# Substitutions in a minibinder against a non-canonical purine NTP pyrophosphatase

The target is a non-canonical purine NTP pyrophosphatase from the leotiomyceta fungi. Its site combines a largely hydrophobic surface of helix and sheet, a strand available for backbone pairing, and a polar loop.

Target sequence: MATPRKLVFITGNKNKLAEVKAILGTSVGIESQALDLPEIQGTIEDIAREKCRRAAEVVGGPVLTEDTALEFHALKGLPGPYIKSFLDALSHEGLNKLLDSFDTRAAEAVCTFAFSSGPGSDPILFQGRTEGTIVRPRGPANFGM

Starting binder, 63 residues with one helix and three strands: MSLESLFEEIKKLVVRFLASAGRRLDIGDSDDDKYVIYFEPKKKTTVVMDDKNKKEYFEYDLN

Computed backbone of the complex, before any changes:
């Protein structure tokens, strides 16, 4: 299949759009569109595929989607793909209080991009994982903790 | 540009989104700081490209 002339990045996040344009924007016309898609339960990969598949159906053409998950060692991989829901429920304060109850702040960040050429195409996943540690913000905010 | 070149650039996006040294890990669909978590990564990642269960693995240094 030939490279698409336009690619719709599914986001309402201007910072993420700027990052995508910086890398892809000289090679393909990048547009953005925010969509309110149903969240399914499943693996990070299942969720990414369904989001991208549904987005391609709505857009009617090539799309790129992104999801970032965060797996806490202390919670045996939770919240995983549900990290946004955890933040909605707990805020940063609640999430940090939860982690403070455990001996470790070790975590794995999982970034998954999915590309679909359009309706009916199986999405292609591009996923990276990195181990790391949940930290508090640097500078004055950290100083006042 | 070829489809292969597009896919190479998407792999760079994965690396860009994971890289931090005190980086703001943005998990949200909006510009709301509510969805930013501060995360200090180790220095390596493997990017997996998965096309219909045909997986290819690429190692990158985050720093």
């Amino acid at each position: 299949m030939a490279t698409p002339r336009k690619l719709v990045f599914i986001t309402g996040n201007k910072n993420k759009l700027a990052e995508v344009k910086a890398i892809l924007g000289t090679s393909v016309g990048i547009e953005s569109q925010a969509l309110d898609l149903p969240e399914i339960q499943g693996t990070i990969e299942d969720i990414a595929r369904e989001k991208c598949r549904r987005a391609a159906e709505v857009v009617g053409g090539p799309v790129l989607t992104e999801d970032t998950a965060l797996e806490f060692h202390a919670l045996k991989g939770l919240p995983g793909p549900y990290i946004k829901s955890f933040l909605d429920a707990l805020s940063h304060e609640g999430l940090n209080k939860l982690l403070d109850s455990f001996d470790t702040r070790a975590a794995e960040a999982v970034c998954t991009f999915a590309f679909s050429s359009g309706p009916g195409s199986d999405p292609i996943l591009f996923q990276g994982r990195t181990e790391g540690t949940i930290v508090r913000p640097r500078g004055p905010a950290n100083f006042g903790m | 540009m070829s489809l292969e070149s597009l896919f190479e650039e998407i792999k760079k996006l994965v690396v860009r989104f994971l890289a931090s040294a005190g980086r703001r890990l943005d998990i949200g669909d909006s510009d709301d700081d509510k969805y930013v978590i501060y995360f200090e990564p180790k220095k390596k990642t493997t990017v997996v490209m998965d096309d219909k269960n045909k997986k290819e693995y690429f190692e990158y240094d985050l720093n």

All structures and binding effects described here are computed, and none has been measured. Each step modifies the best design so far, called the parent, and substitutions carry forward only where stated.

## Step 1: K34D, T45E, K52V

Binder loop residue K34 forms a salt bridge with target D88. In the third strand, T45 hydrogen-bonds to the backbone of target R129, while loop residue K52 grazes target D122.

Predicted affinity is essentially unchanged. D34 loses the bridge but keeps a backbone bond to target H92, E45 rests against target T130, and V52 makes no lasting contact. The bridge appears dispensable in this combination.

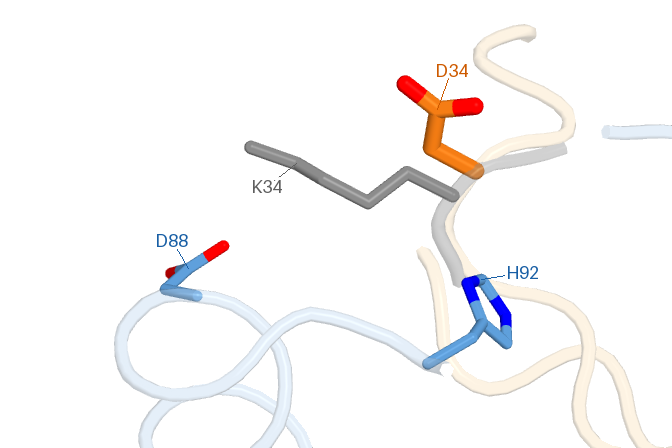
K34D near target D88 and H92, with the old side chain gray, the new one orange and target residues blue. The close-ups each come from a single predicted structure, whose polar contacts are dashed; only those that persist from model to model count as bonds in the text.

## Step 2: L3F, L25I, P41L

Helix residue L3 touches target M1 and T3, first-strand L25 meets target T68, and second-strand P41 skims target T130 to G132.

The variant ranks level with the parent. F3 extends to target A2 and F115, and L41 meets target T130, but I25 makes only marginal contact. Gains and losses may cancel.

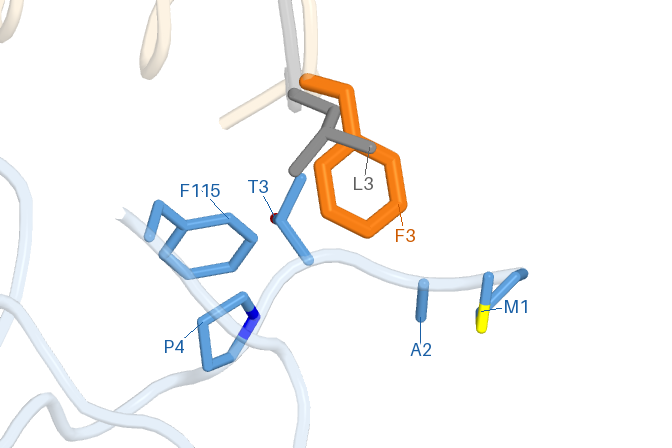
L3F beside target M1, A2, T3, P4 and F115.

## Step 3: V14S

V14, in the binder helix, lies against target F113 and F126.

Serine is predicted to boost binding, and V14S carries forward. S14 retains only the contact with target F113, while binder L25 gains target A109 and binder I37 gains target M145. A smaller side chain may let the helix settle more comfortably against the target sheet.

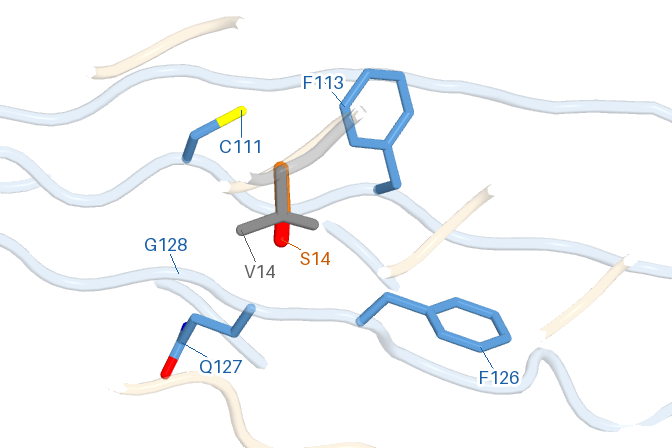
V14S among target C111, F113 and F126 to G128.

## Step 4: I10D, L25A, F39L

Helix residue I10 contacts target L64, F113 and F126. Binder L25 touches target T68, L70 and A109, and second-strand F39 spans target L70, A107, A109 and T130 to T133.

By the model, this variant is far less likely to bind. No reliable placement emerges, so its contacts cannot be described. Burying a charge while shrinking two hydrophobic side chains is a plausible cause, although the effects cannot be separated.

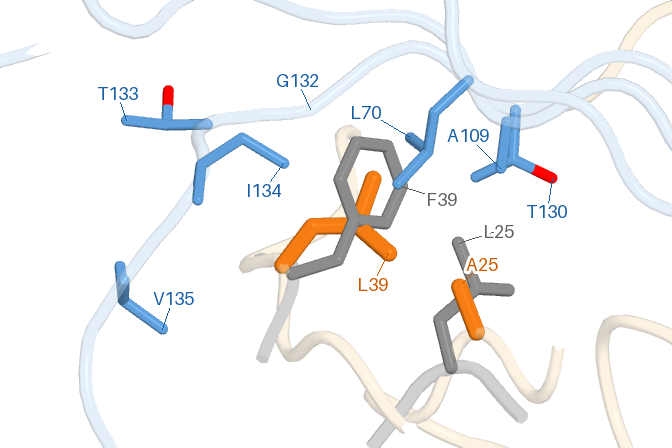
F39L and L25A with target L70, A109, T130 and G132 to V135.

## Step 5: E9K

Binder E9 lies on the helix, alongside target I23 and L24.

Predicted affinity increases, and E9K joins the parent. Lysine keeps both contacts and adds a hydrogen bond to target S27. That bond may help, as may replacing a carboxylate with a longer aliphatic chain beside hydrophobic residues.

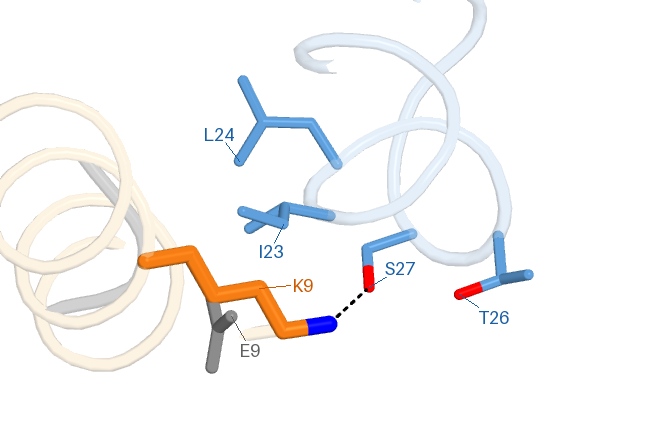
E9K beside target I23, L24, T26 and S27.

## Step 6: F7L, L25F, M49D

Helix residue F7 and third-strand M49 both cover target I124 and F126, with F7 also reaching target F115. Binder L25 contacts target T68 and L70.

The combination ranks far lower. L7 keeps the same partners, F25 trades target T68 for A109, and D49 has no stable contact. Replacing methionine with a charge at a hydrophobic patch is probably costly, but the other substitutions may contribute.

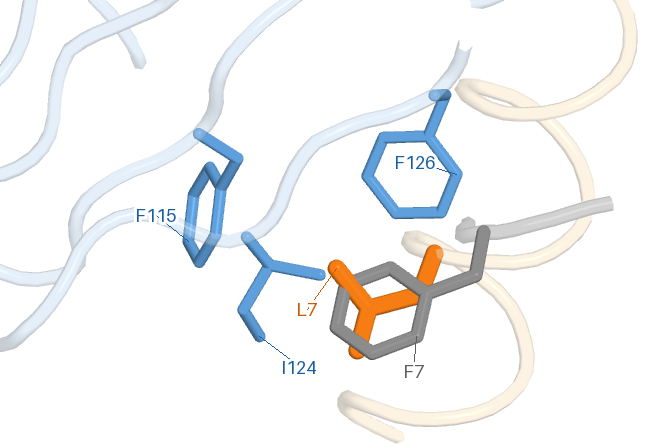
F7L facing target F115, I124 and F126.

## Step 7: D50E

In the binder's third strand, D50 forms a salt bridge with target R49 and pairs with the backbone of target L125.

The variant is predicted to bind more weakly. E50 preserves both interactions, so the contacts do not explain the decline.

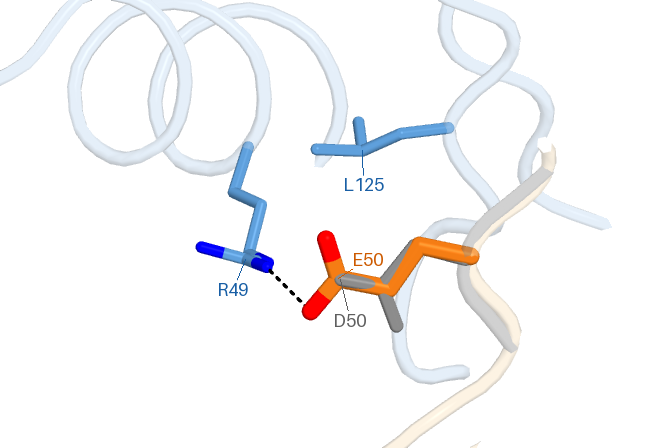
D50E with target R49 and L125.

## Step 8: S30L

Binder loop residue S30 hydrogen-bonds through its backbone to target N13.

Predicted affinity decreases sharply. L30 instead touches target N15, and binder D26 loses its hydrogen bonds to target N13 and K16. The bulky hydrophobic side chain seems to dislodge the loop from its polar surroundings.

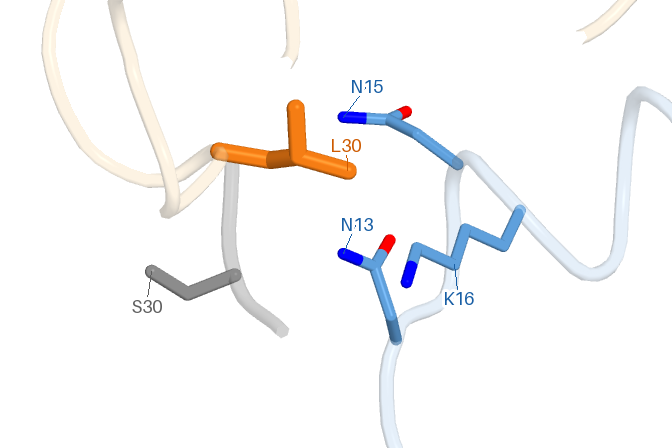
S30L near target N13, N15 and K16, with the old binder overlaid on the new pose.

## Step 9: P41Q

P41, in the binder's second strand, only brushes target T130, E131 and G132.

The ranking hardly moves. Q41 hydrogen-bonds to target T130, but binder T45 loses its own bond to that residue, suggesting an exchange of partners with no net benefit.

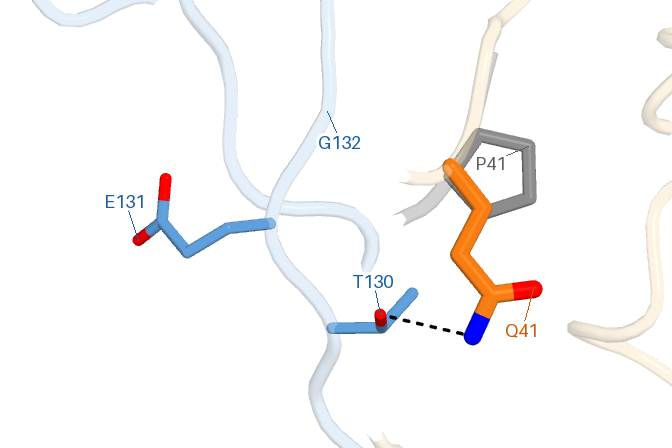
P41Q beside target T130, E131 and G132.

## Step 10: T46H

Third-strand T46 pairs with target R129, backbone to backbone.

The model finds the variant about as likely to bind as the parent. H46 maintains the pairing, which presumably depends little on the side chain.

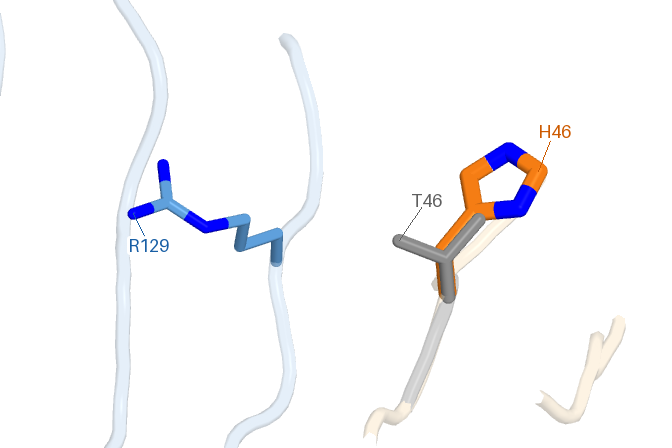
T46H opposite target R129.

## Step 11: T45K

In the current parent, third-strand T45 contacts target G128 and hydrogen-bonds to target T130.

Lysine is predicted to diminish binding greatly. K45 makes only glancing contact with target R129 and T130. The lost bond alone is an unlikely explanation, because step 9 loses it harmlessly. Since glutamate is tolerated here in step 1, alongside other substitutions, positive charge near target R129 may be the problem.

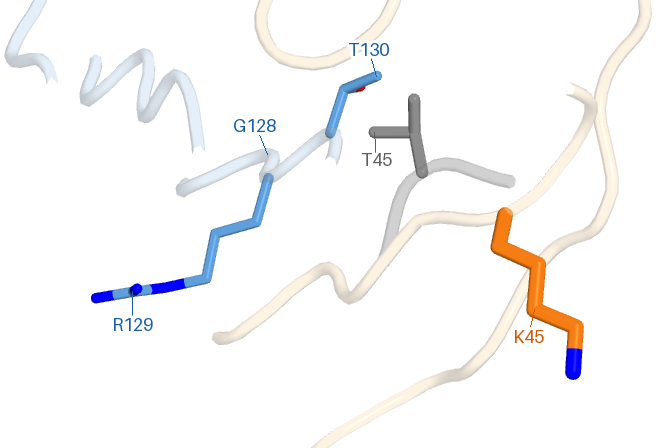
T45K near target G128, R129 and T130.

## Step 12: D29K

The backbone of binder loop residue D29 hydrogen-bonds to the backbone of target G12 and N13.

This variant is predicted to bind much more weakly. K29 holds no consistent contact, and binder D26 loses its bond to target N13. Charge reversal probably disfavors the loop's position near target lysines such as K16 and K84.

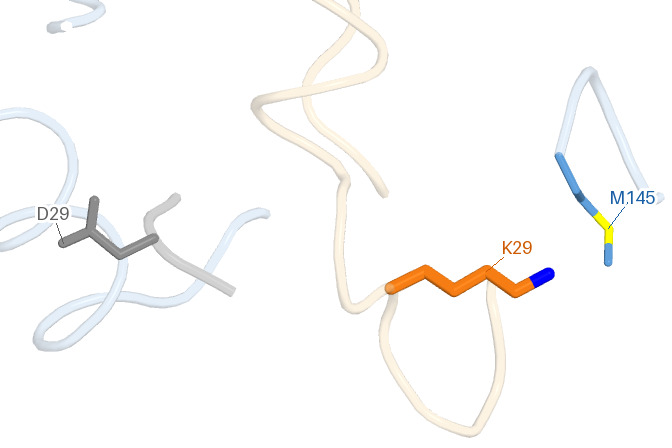
D29K and target M145, with the old binder overlaid on the new pose.

## Step 13: K9F

Helix residue K9 lies against target I23 and L24 and hydrogen-bonds to target S27.

Predicted affinity holds steady. F9 keeps the hydrophobic contacts without the hydrogen bond. The gain in step 5 therefore seems to owe more to removing glutamate than to bonding with target S27.

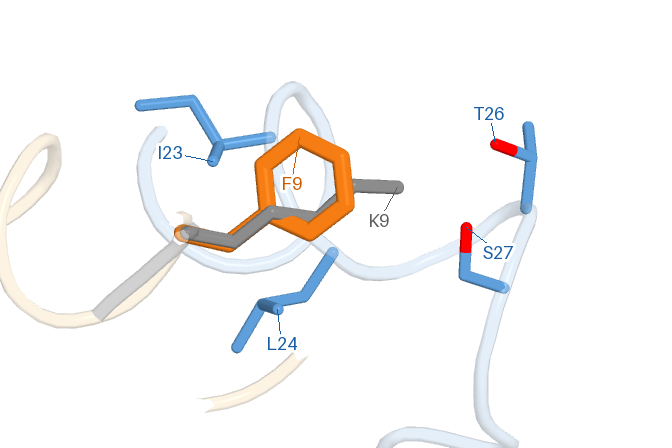
K9F beside target I23, L24, T26 and S27.

## Step 14: K52N

Binder K52 occupies a loop at the edge of the interface, just within reach of target D122.

The variant ranks about the same as the parent. N52 is equally peripheral, consistent with a position that contributes little.

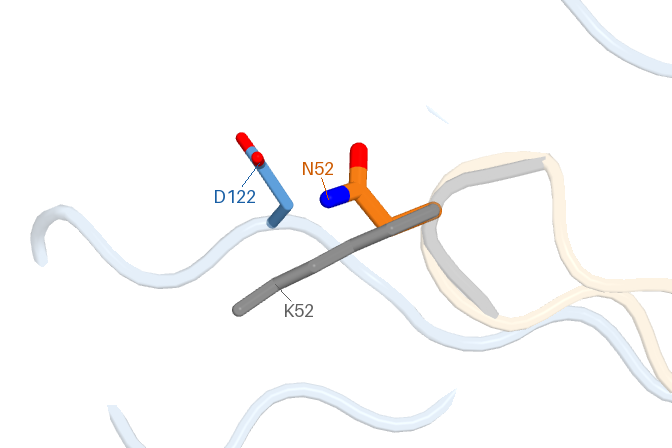
K52N near target D122.

## Step 15: L18M

Helix residue L18 nestles among target A109, C111 and G128 to T130.

The model rates the variant much less likely to bind. M18 loses target R129 and T130, while binder S14 loses target F113 and binder F17 loses target V20. Branched leucine may fill this hollow and seat the helix in a way that flexible methionine cannot.

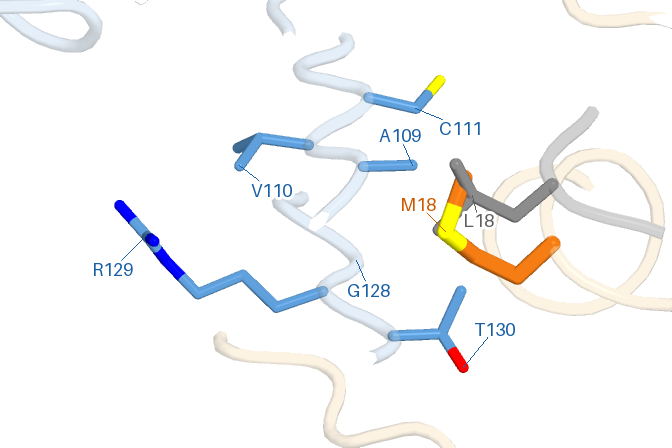
L18M among target A109 to C111 and G128 to T130.

## Step 16: S14I, V47I, M49N

Helix residue S14 touches target F113. In the binder's third strand, V47 skims target Q127 and G128, and M49 covers target I124 and F126.

Together, the substitutions are predicted to diminish binding. I14 adds target C111 and F126 to G128, I47 remains marginal, and N49 loses most of methionine's contact. Crowding at position 14 would agree with step 3, and lost hydrophobic cover at 49 with step 6, but neither is isolated here.

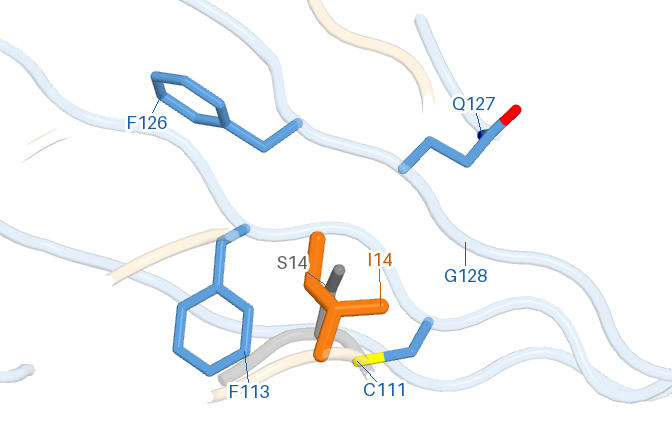
S14I among target C111, F113 and F126 to G128.

## Step 17: L6F, F7Y, I27V

On the binder helix, L6 contacts target P4, L24 and F115, and F7 contacts target F115, I124 and F126. Loop residue I27 meets target T68, I83, K84 and L87.

The variant is predicted to bind more tightly, and all three substitutions are kept. F6 adds target T3, L7 and V28, whereas Y7 gives up target F115 and V27 retains only target T68 and I83. Fuller occupation of the hydrophobic pocket by F6 is a plausible reason, though no single substitution can be credited.

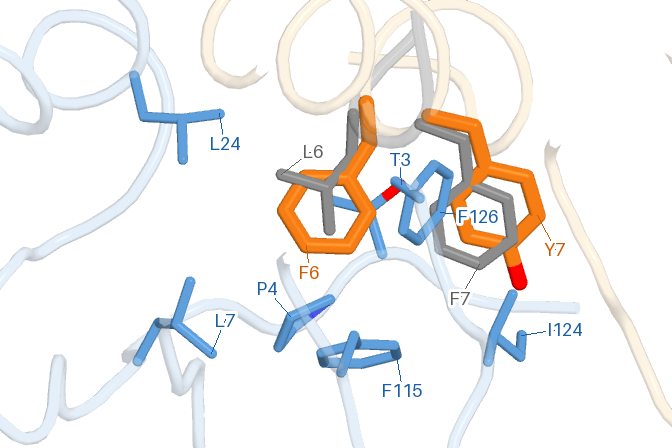
L6F and F7Y with target T3, P4, L7, L24, F115, I124 and F126.

## The design with L6F, F7Y, E9K, V14S and I27V

The best design overall comes from step 17 and ranks far higher than the starting binder, with a confidently modelled interface.

Final sequence: MSLESFYEKIKKLSVRFLASAGRRLDVGDSDDDKYVIYFEPKKKTTVVMDDKNKKEYFEYDLN

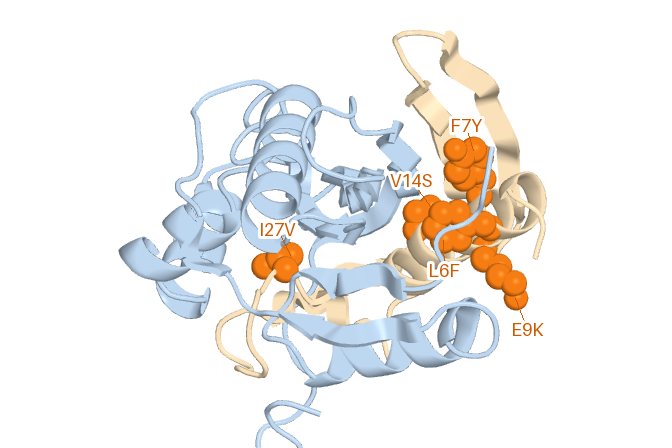
The final complex, with the target pale blue, the binder pale orange and side chains that differ from the start as orange spheres.

## What the predictions favor

The predictions favor a binder helix that presents a hydrophobic face to target L24, C111, F113, F115 and F126. Binder F6, Y7, I10, L13, F17 and L18 supply that face. Shape appears to matter as much as hydrophobicity: position 18 prefers leucine to methionine, and position 14 prefers small serine to valine. At position 9, lysine and phenylalanine serve about equally, and glutamate is less suitable.

Beyond the helix, binder L25, I37 and F39 surround target L70, and binder M49 covers target I124 and F126. Hydrophobic side chains appear preferable at these positions, although the evidence at 25, 39 and 49 comes from combined substitutions, and 37 is untested. The binder's second and third strands pair with the target backbone between L125 and V135, with threonine suitable at binder position 45 and aspartate favored over glutamate at 50. The binder loop from D26 to D31 engages target G12 to K16 and fares best with its aspartate at 29 and small, polar serine at 30.

Binder positions 34, 41, 46 and 52 tolerate the substitutions tried, with no predicted gain. The predictions argue against lysine at 29 or 45 and a bulky hydrophobic residue at 30, and, less certainly, against aspartate at 10, a large side chain at 14 and short polar residues at 49.